The binder covered a mostly helical surface of its target, an HPt domain-containing protein from Bacteroidota, where aromatic and aliphatic side chains lay among charged and polar ones. The target sequence given here may be one domain of that protein.

Target: MSLIDLTFLQGFTKGDNAKMKKYISMFLDIAPKSITDMEAMNQEKRYDELKVVAHSLKPQVSYMGIKHLETNIKEIELFAGSKTNTEQLAEKIAYFKTECTKACEELSSAASKL

Starting minibinder, 74 residues: QEERREEEEERERRERLKRRLRKLFEMYVQMPFDFVENFRDSGSSSSSDDDDDERYFRKLRRDAKDLERFMEEL

Predicted structure:
């Protein structure tokens, strides 16, 4: 069972493999950095910054078709922005990290076949 | 000296975040506007798949406006 769905990206790029590889490669570069940022921002209680990074990840997970992370990242954004349930953020960020890392492995494999 | 270093470190951190967010804006937030505009230009109404696209369009416009505002506030 795949963690990703490239149907949206394929439609958007009209099947252009070079563009597909470009967009996937950007996500593979940016996502780990965003995860590291979220971890540090949560540990330092920089919730306004955490909200912005989480907000920026919402379209990214959608475009890569990582559907099971859509609710997770939405909750991170909501809790950080409202400064409620902040004790749950470490767990939610860890879940995002684990599952996003697995999705990135699938994305990397898919990109290599283009 | 200490105040100056702290201000410089905060400025550098903020600039790195803004650079990262600008890259995301150009790549992921702006890109879907073109896709959704192409759908709207076709002018046809259709099945439930089109309803999902319309939901994405409205969400994308709202998220893009919010991201630009958040970047300005940082």
């Amino acid at each position: 069972m795949s963690l990703i769905d490239l149907t949206f990206l394929q439609g958007f790029t009209k099947g252009d493999n070079a563009k597909m590889k470009k967009y996937i490669s950007m996500f593979l570069d940016i996502a780990p950095k965003s995860i590291t940022d979220m971890e540090a921002m949560n540990q330092e209680k920089r919730y306004d910054e955490l909200k912005v990074v989480a907000h920026s990840l919402k379209p990214q997970v959608s475009y890569m078709g990582i559907k099971h992370l859509e609710t997770n990242i939405k909750e991170i954004e909501l809790f950080a922005g409202s400064k409620t349930n902040t004790e749950q953020l470490a767990e939610k960020i860890a879940y995002f990290k684990t599952e996003c890392t697995k999705a990135c492995e699938e994305l990397s494999s898919a990109a290599s076949k283009l | 000296q200490e105040e100056r270093r702290e201000e410089e470190e905060e400025r550098e951190r903020r600039e790195r975040l803004k650079r990262r967010l600008r890259k995301l804006f150009e790549m992921y937030v702006q890109m879907p506007f073109d896709f959704v505009e192409n759908f709207r230009d076709s002018g046809s109404s259709s099945s439930s798949d089109d309803d999902d696209d319309e939901r994405y369009f409205r969400k994308l416009r709202r998220d893009a406006k919010d991201l630009e505002r958040f970047m300005e506030e940082l």

Two binder helices formed most of the interface. Each variant was compared with the parent sequence, meaning the best design up to that point. All structures and effects on binding were computed, and none was measured.

## Variant 1: M27L

M27, in the binder's first helix, rested against target Y23 and M26. Replacing it with leucine left computed binding about the same, and the edit was not kept. The variant could not be placed reliably on the target, so the leucine's contacts remained unknown.

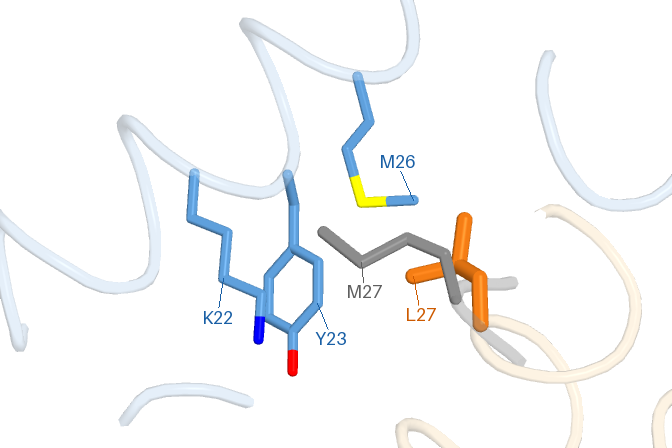
M27L, with the old side chain in gray, the new one in orange and target K22, Y23 and M26 in blue. The close-ups each come from a single predicted structure, whose polar contacts are dashed; some don't hold up in repeat predictions, and the text doesn't count them.

## Variant 2: F70A

F70A removed a second-helix ring that touched target K51, V52 and H55. The variant was a far better predicted binder and became the parent sequence. Alanine reached only target H55, while elsewhere binder L17 gained target V53 and binder D34 gained target K19 and Y23. A few other contacts were lost. The bulky ring may have kept the helices from settling well.

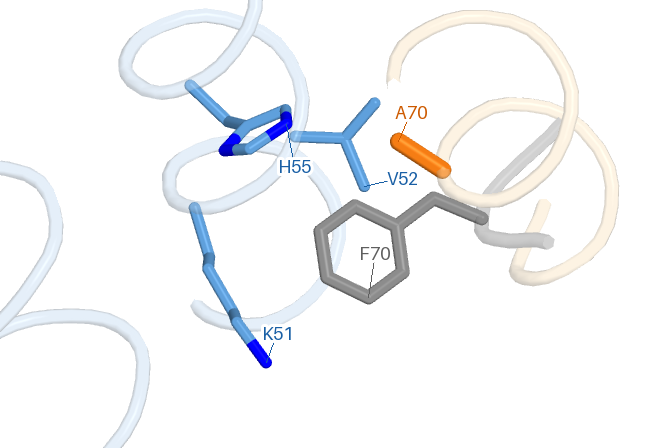
F70A beside target K51, V52 and H55.

## Variant 3: M31N

Binder M31, which lay against target F12 and Y23, was changed to asparagine. Computed binding went down sharply, and methionine stayed. No dependable pose emerged, but a short polar amide was probably a poor substitute for a hydrophobic chain next to two aromatic rings.

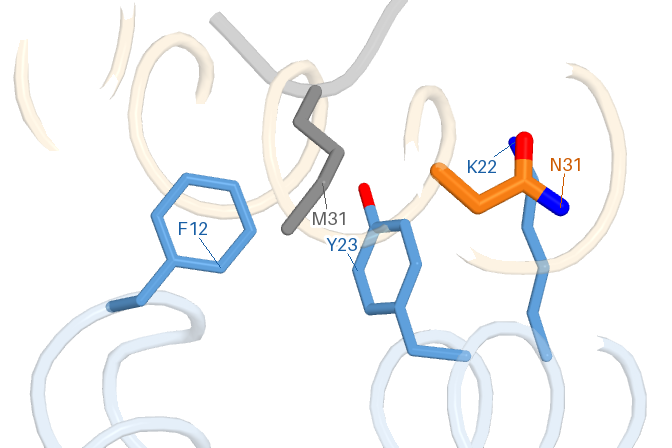
M31N laid onto the parent's pose, near target F12, K22 and Y23.

## Variant 4: L17Y

L17Y enlarged a first-helix residue in contact with target M41 and V53. The edit was predicted to impair binding and was dropped. Tyrosine kept both contacts and added a hydrogen bond to the backbone of target E49, so the contacts alone did not explain the loss.

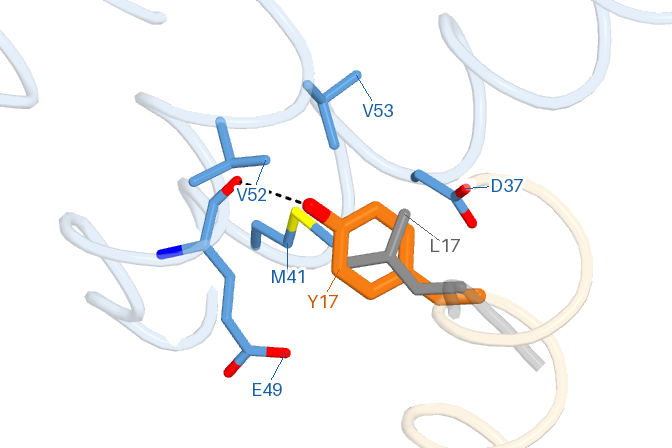
L17Y among target D37, M41, E49, V52 and V53.

## Variant 5: A70I

Binder A70, touching only target H55, became isoleucine. Predicted binding hardly moved, and alanine remained. Isoleucine reached target V52 as well as H55. The position apparently had room for a medium aliphatic group, suggesting that phenylalanine's drawback had been its greater size or rigid shape.

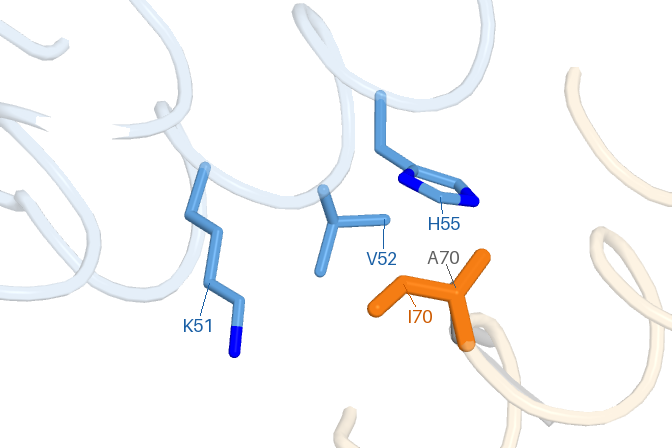
A70I with target K51, V52 and H55.

## Variant 6: L67M

In the second helix, L67 sat against target S56 and was exchanged for methionine. Computed binding went up greatly, making this the new parent sequence. M67 spanned target H55 and S56. Binder L21 and F25 also met target S56, and binder R14 formed a salt bridge with target D48, although binder M27 and D34 lost contacts. The flexible, unbranched chain probably let both helices fit this stretch more closely.

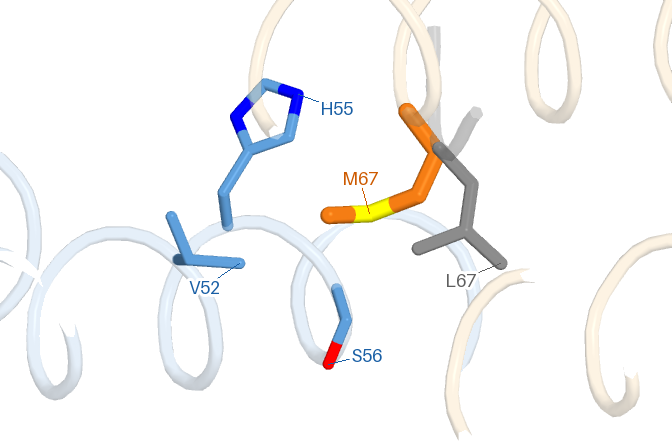
L67M next to target V52, H55 and S56.

## Variant 7: F39M

F39M altered a binder loop residue with no lasting target contact. The result was a poorer predicted binder and was set aside. Methionine only grazed target K14. Despite some new contacts elsewhere, the salt bridges from binder R13 and R14 to target E49 and D48 disappeared, so the loop may have influenced how the first helix sat.

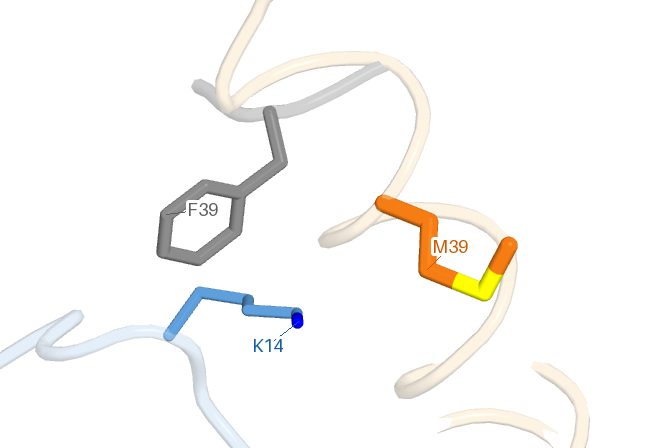
F39M near target K14, with the parent binder laid onto the new pose.

## Variant 8: M27F

Binder M27, by now touching only target M26, was replaced with phenylalanine. Computed binding was essentially unchanged, and the parent sequence stood. The ring made the same contact. Together with the leucine result, this suggested a position tolerant of different hydrophobic shapes.

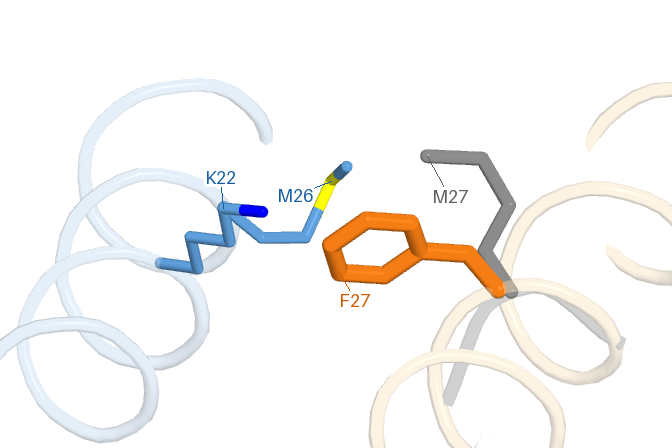
M27F alongside target K22 and M26.

## Variant 9: K59E

K59E reversed the charge of a second-helix residue lying against target F8 and Y63. It was predicted to impair binding severely and was discarded. The modelled pose was too uncertain to interpret. Lysine can offer aromatic rings both a long hydrocarbon stem and a positive charge, and the shorter, negative glutamate plausibly replaced neither.

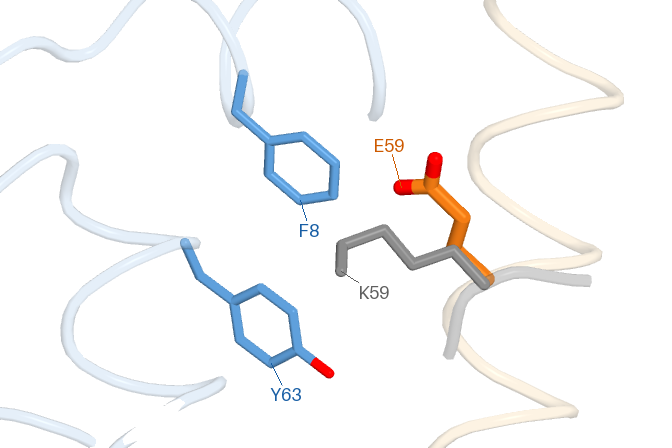
K59E laid onto the parent's pose, beside target F8 and Y63.

## Variant 10: F57M and A70E

F57M changed a binder residue that brushed target F12, and A70E changed the alanine on target H55. Computed binding fell steeply, and neither edit was kept. M57 had no stable contact, while E70 retained target H55 and formed a salt bridge with target K51. Losing the bridges to target D48 and E49 may have outweighed that gain, though the two edits' effects could not be separated.

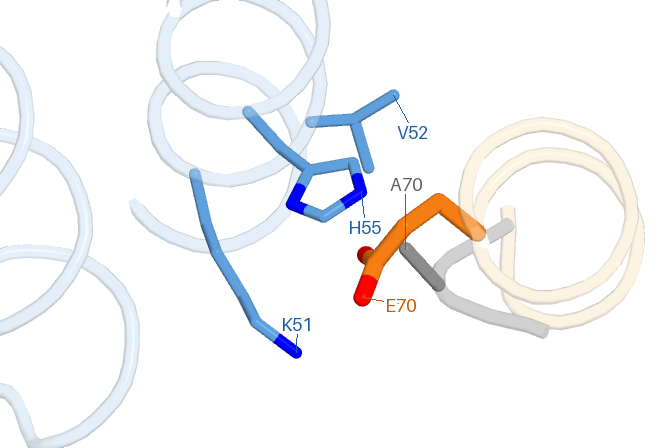
A70E facing target K51, V52 and H55.

## Variant 11: Y56R and M67P

Binder Y56 covered target F8, G11 and F12, and binder M67 covered target H55 and S56. With arginine and proline in their respective places, the variant was a far poorer predicted binder and was rejected. It had no trustworthy pose. Either edit could have been responsible, since one removed aromatic packing and the other put proline, which lacks a backbone hydrogen-bond donor, inside a helix.

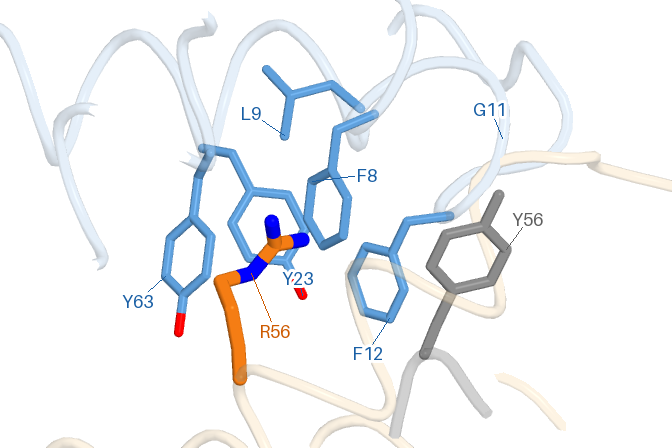
Y56R laid onto the parent's pose, with target residues including F8, G11 and F12.

## Variant 12: F35L

F35L shrank a first-helix residue that leaned on target K19. It made no appreciable difference to predicted binding and was not carried forward. Leucine had no persistent target contact, implying that the ring's contact had contributed little.

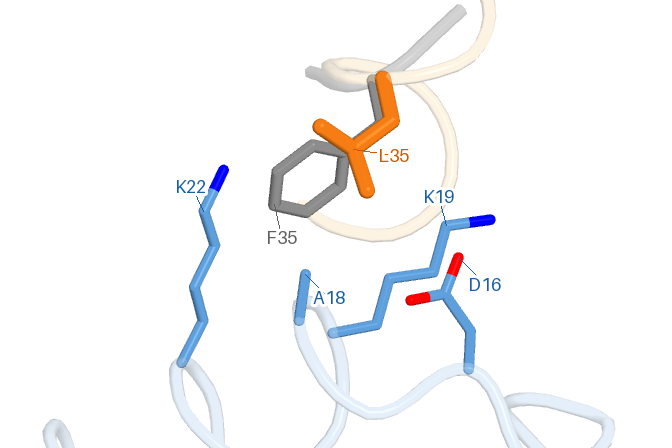
F35L near target D16, A18, K19 and K22.

## Variant 13: D66W

Binder D66, in glancing contact with target H55, became tryptophan. Computed binding went far down, so aspartate was retained. Tryptophan did press against target H55, but the binder shifted, losing its bridges to target D48 and E49 and the contact between binder L21 and target S56. Accommodating the large ring probably displaced the rest of the interface.

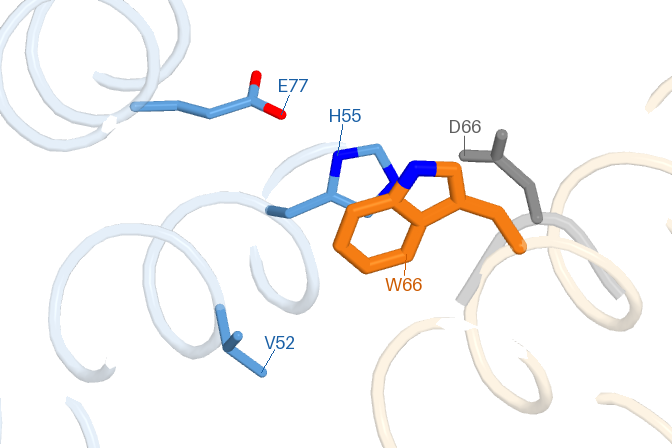
D66W with target V52, H55 and E77.

## Variant 14: R13V and F35Y

R13V removed a binder arginine that paired with target E49 while lying against the like-charged target R46. F35Y added a hydroxyl to the binder ring on target K19. Together they were predicted to impair binding greatly and were dropped. V13 still touched target R46, and Y35 moved to target F12 and K14, but neither binder position 13 nor 14 kept its salt bridge. That loss was a plausible cause, although neither edit was tested alone.

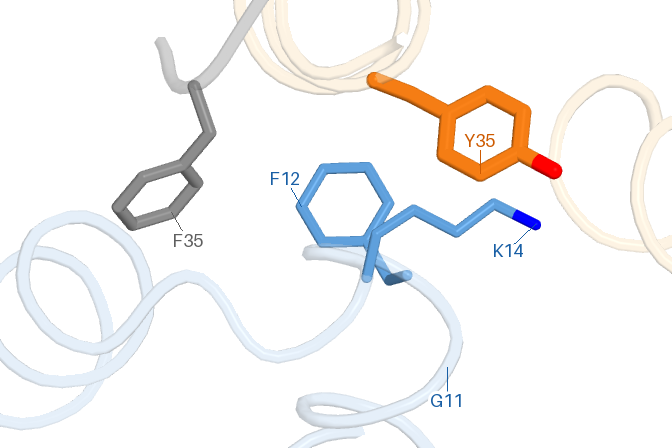
F35Y near target G11, F12 and K14, with the parent binder laid onto the new pose.

## Variant 15: K59E and L74I

K59E, at the binder's contact with target F8 and Y63, was combined with L74I, at the terminal residue touching target D48, E49 and V52. This was a much poorer predicted binder, and the parent sequence held. No reliable pose was obtained. Because K59E alone had caused a large predicted loss, the result said little about isoleucine.

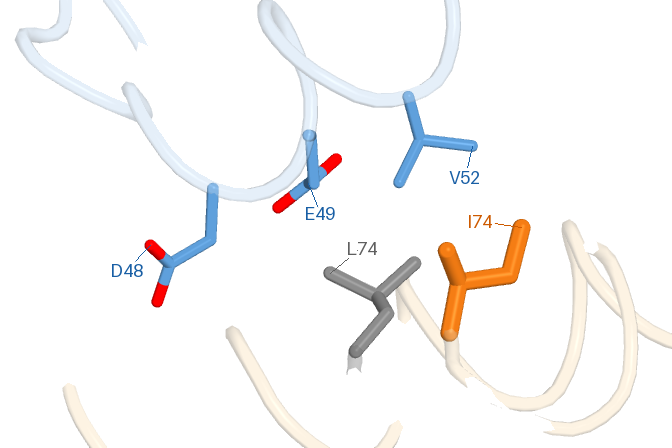
L74I laid onto the parent's pose, by target D48, E49 and V52.

## Variant 16: K23D and L60V

K23D reversed a first-helix charge with no steady target partner, while L60V shortened a second-helix residue on target F12 and Y63. The pair was predicted to improve binding, and both entered the parent sequence. D23 likewise had no steady contact, whereas V60 kept both neighbours and added target F8. Valine may have fitted the aromatic cluster better, but the charge change could also have helped.

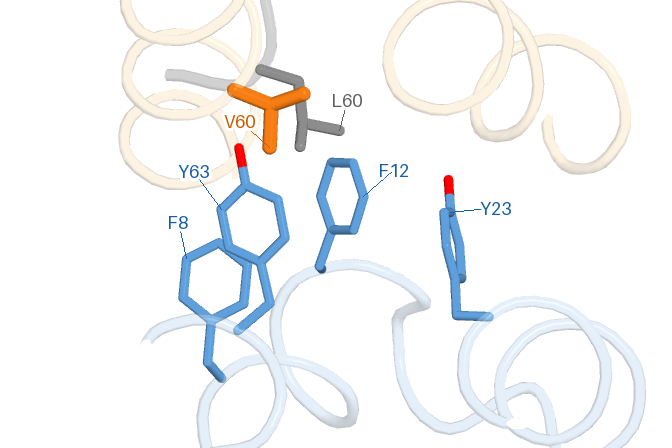
L60V among target F8, F12, Y23 and Y63.

## Variant 17: R13F

Binder R13, close against target R46 and salt-bridged to target E49, was replaced with phenylalanine. Computed binding dropped heavily, and arginine stayed. The ring lay on target M41 and R46, and the binder shifted. Binder E10 gained a bridge to target R46, but binder R14 lost its bridge to target D48, and binder L21 and F25 left target S56. Arginine's pairing seemed to matter more than any repulsion from its positive neighbour.

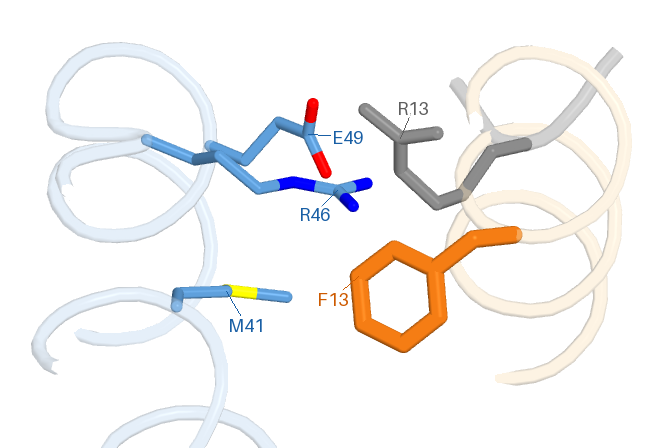
R13F beside target M41, R46 and E49.

## What the target wanted from a binder

The best design overall was variant 16, a far better predicted binder than the start, with a confidently modelled interface. It carried K23D, L60V, L67M and F70A.

Final sequence: QEERREEEEERERRERLKRRLRDLFEMYVQMPFDFVENFRDSGSSSSSDDDDDERYFRKVRRDAKDMERAMEEL

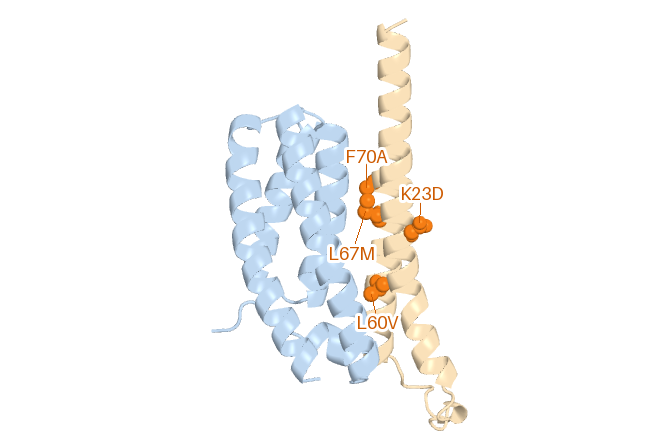
The final complex, with the target in pale blue, the binder in pale orange and side chains that differ from the start as orange spheres.

The predictions favored nonpolar packing over the target's aromatic residues F8, F12, Y23 and Y63, supplied by binder Y28, M31, Y56, V60 and the long side chain of K59. Along target H55 and S56, they favored flexible methionine at binder position 67 and a small or medium aliphatic residue at 70. They also favored leucine over tyrosine at binder position 17, and arginines at 13 and 14 opposite target D48 and E49, whose salt bridges were lost in several poorer variants. Binder positions 27 and 35 tolerated the hydrophobic swaps tried singly.

The binder edits that the predictions argued against were large rings at 13, 66 or 70, a short polar residue at 31, a negative charge at 59 and methionine in place of loop residue F39. A new local contact often came with poorer computed binding when contacts elsewhere on the interface were lost.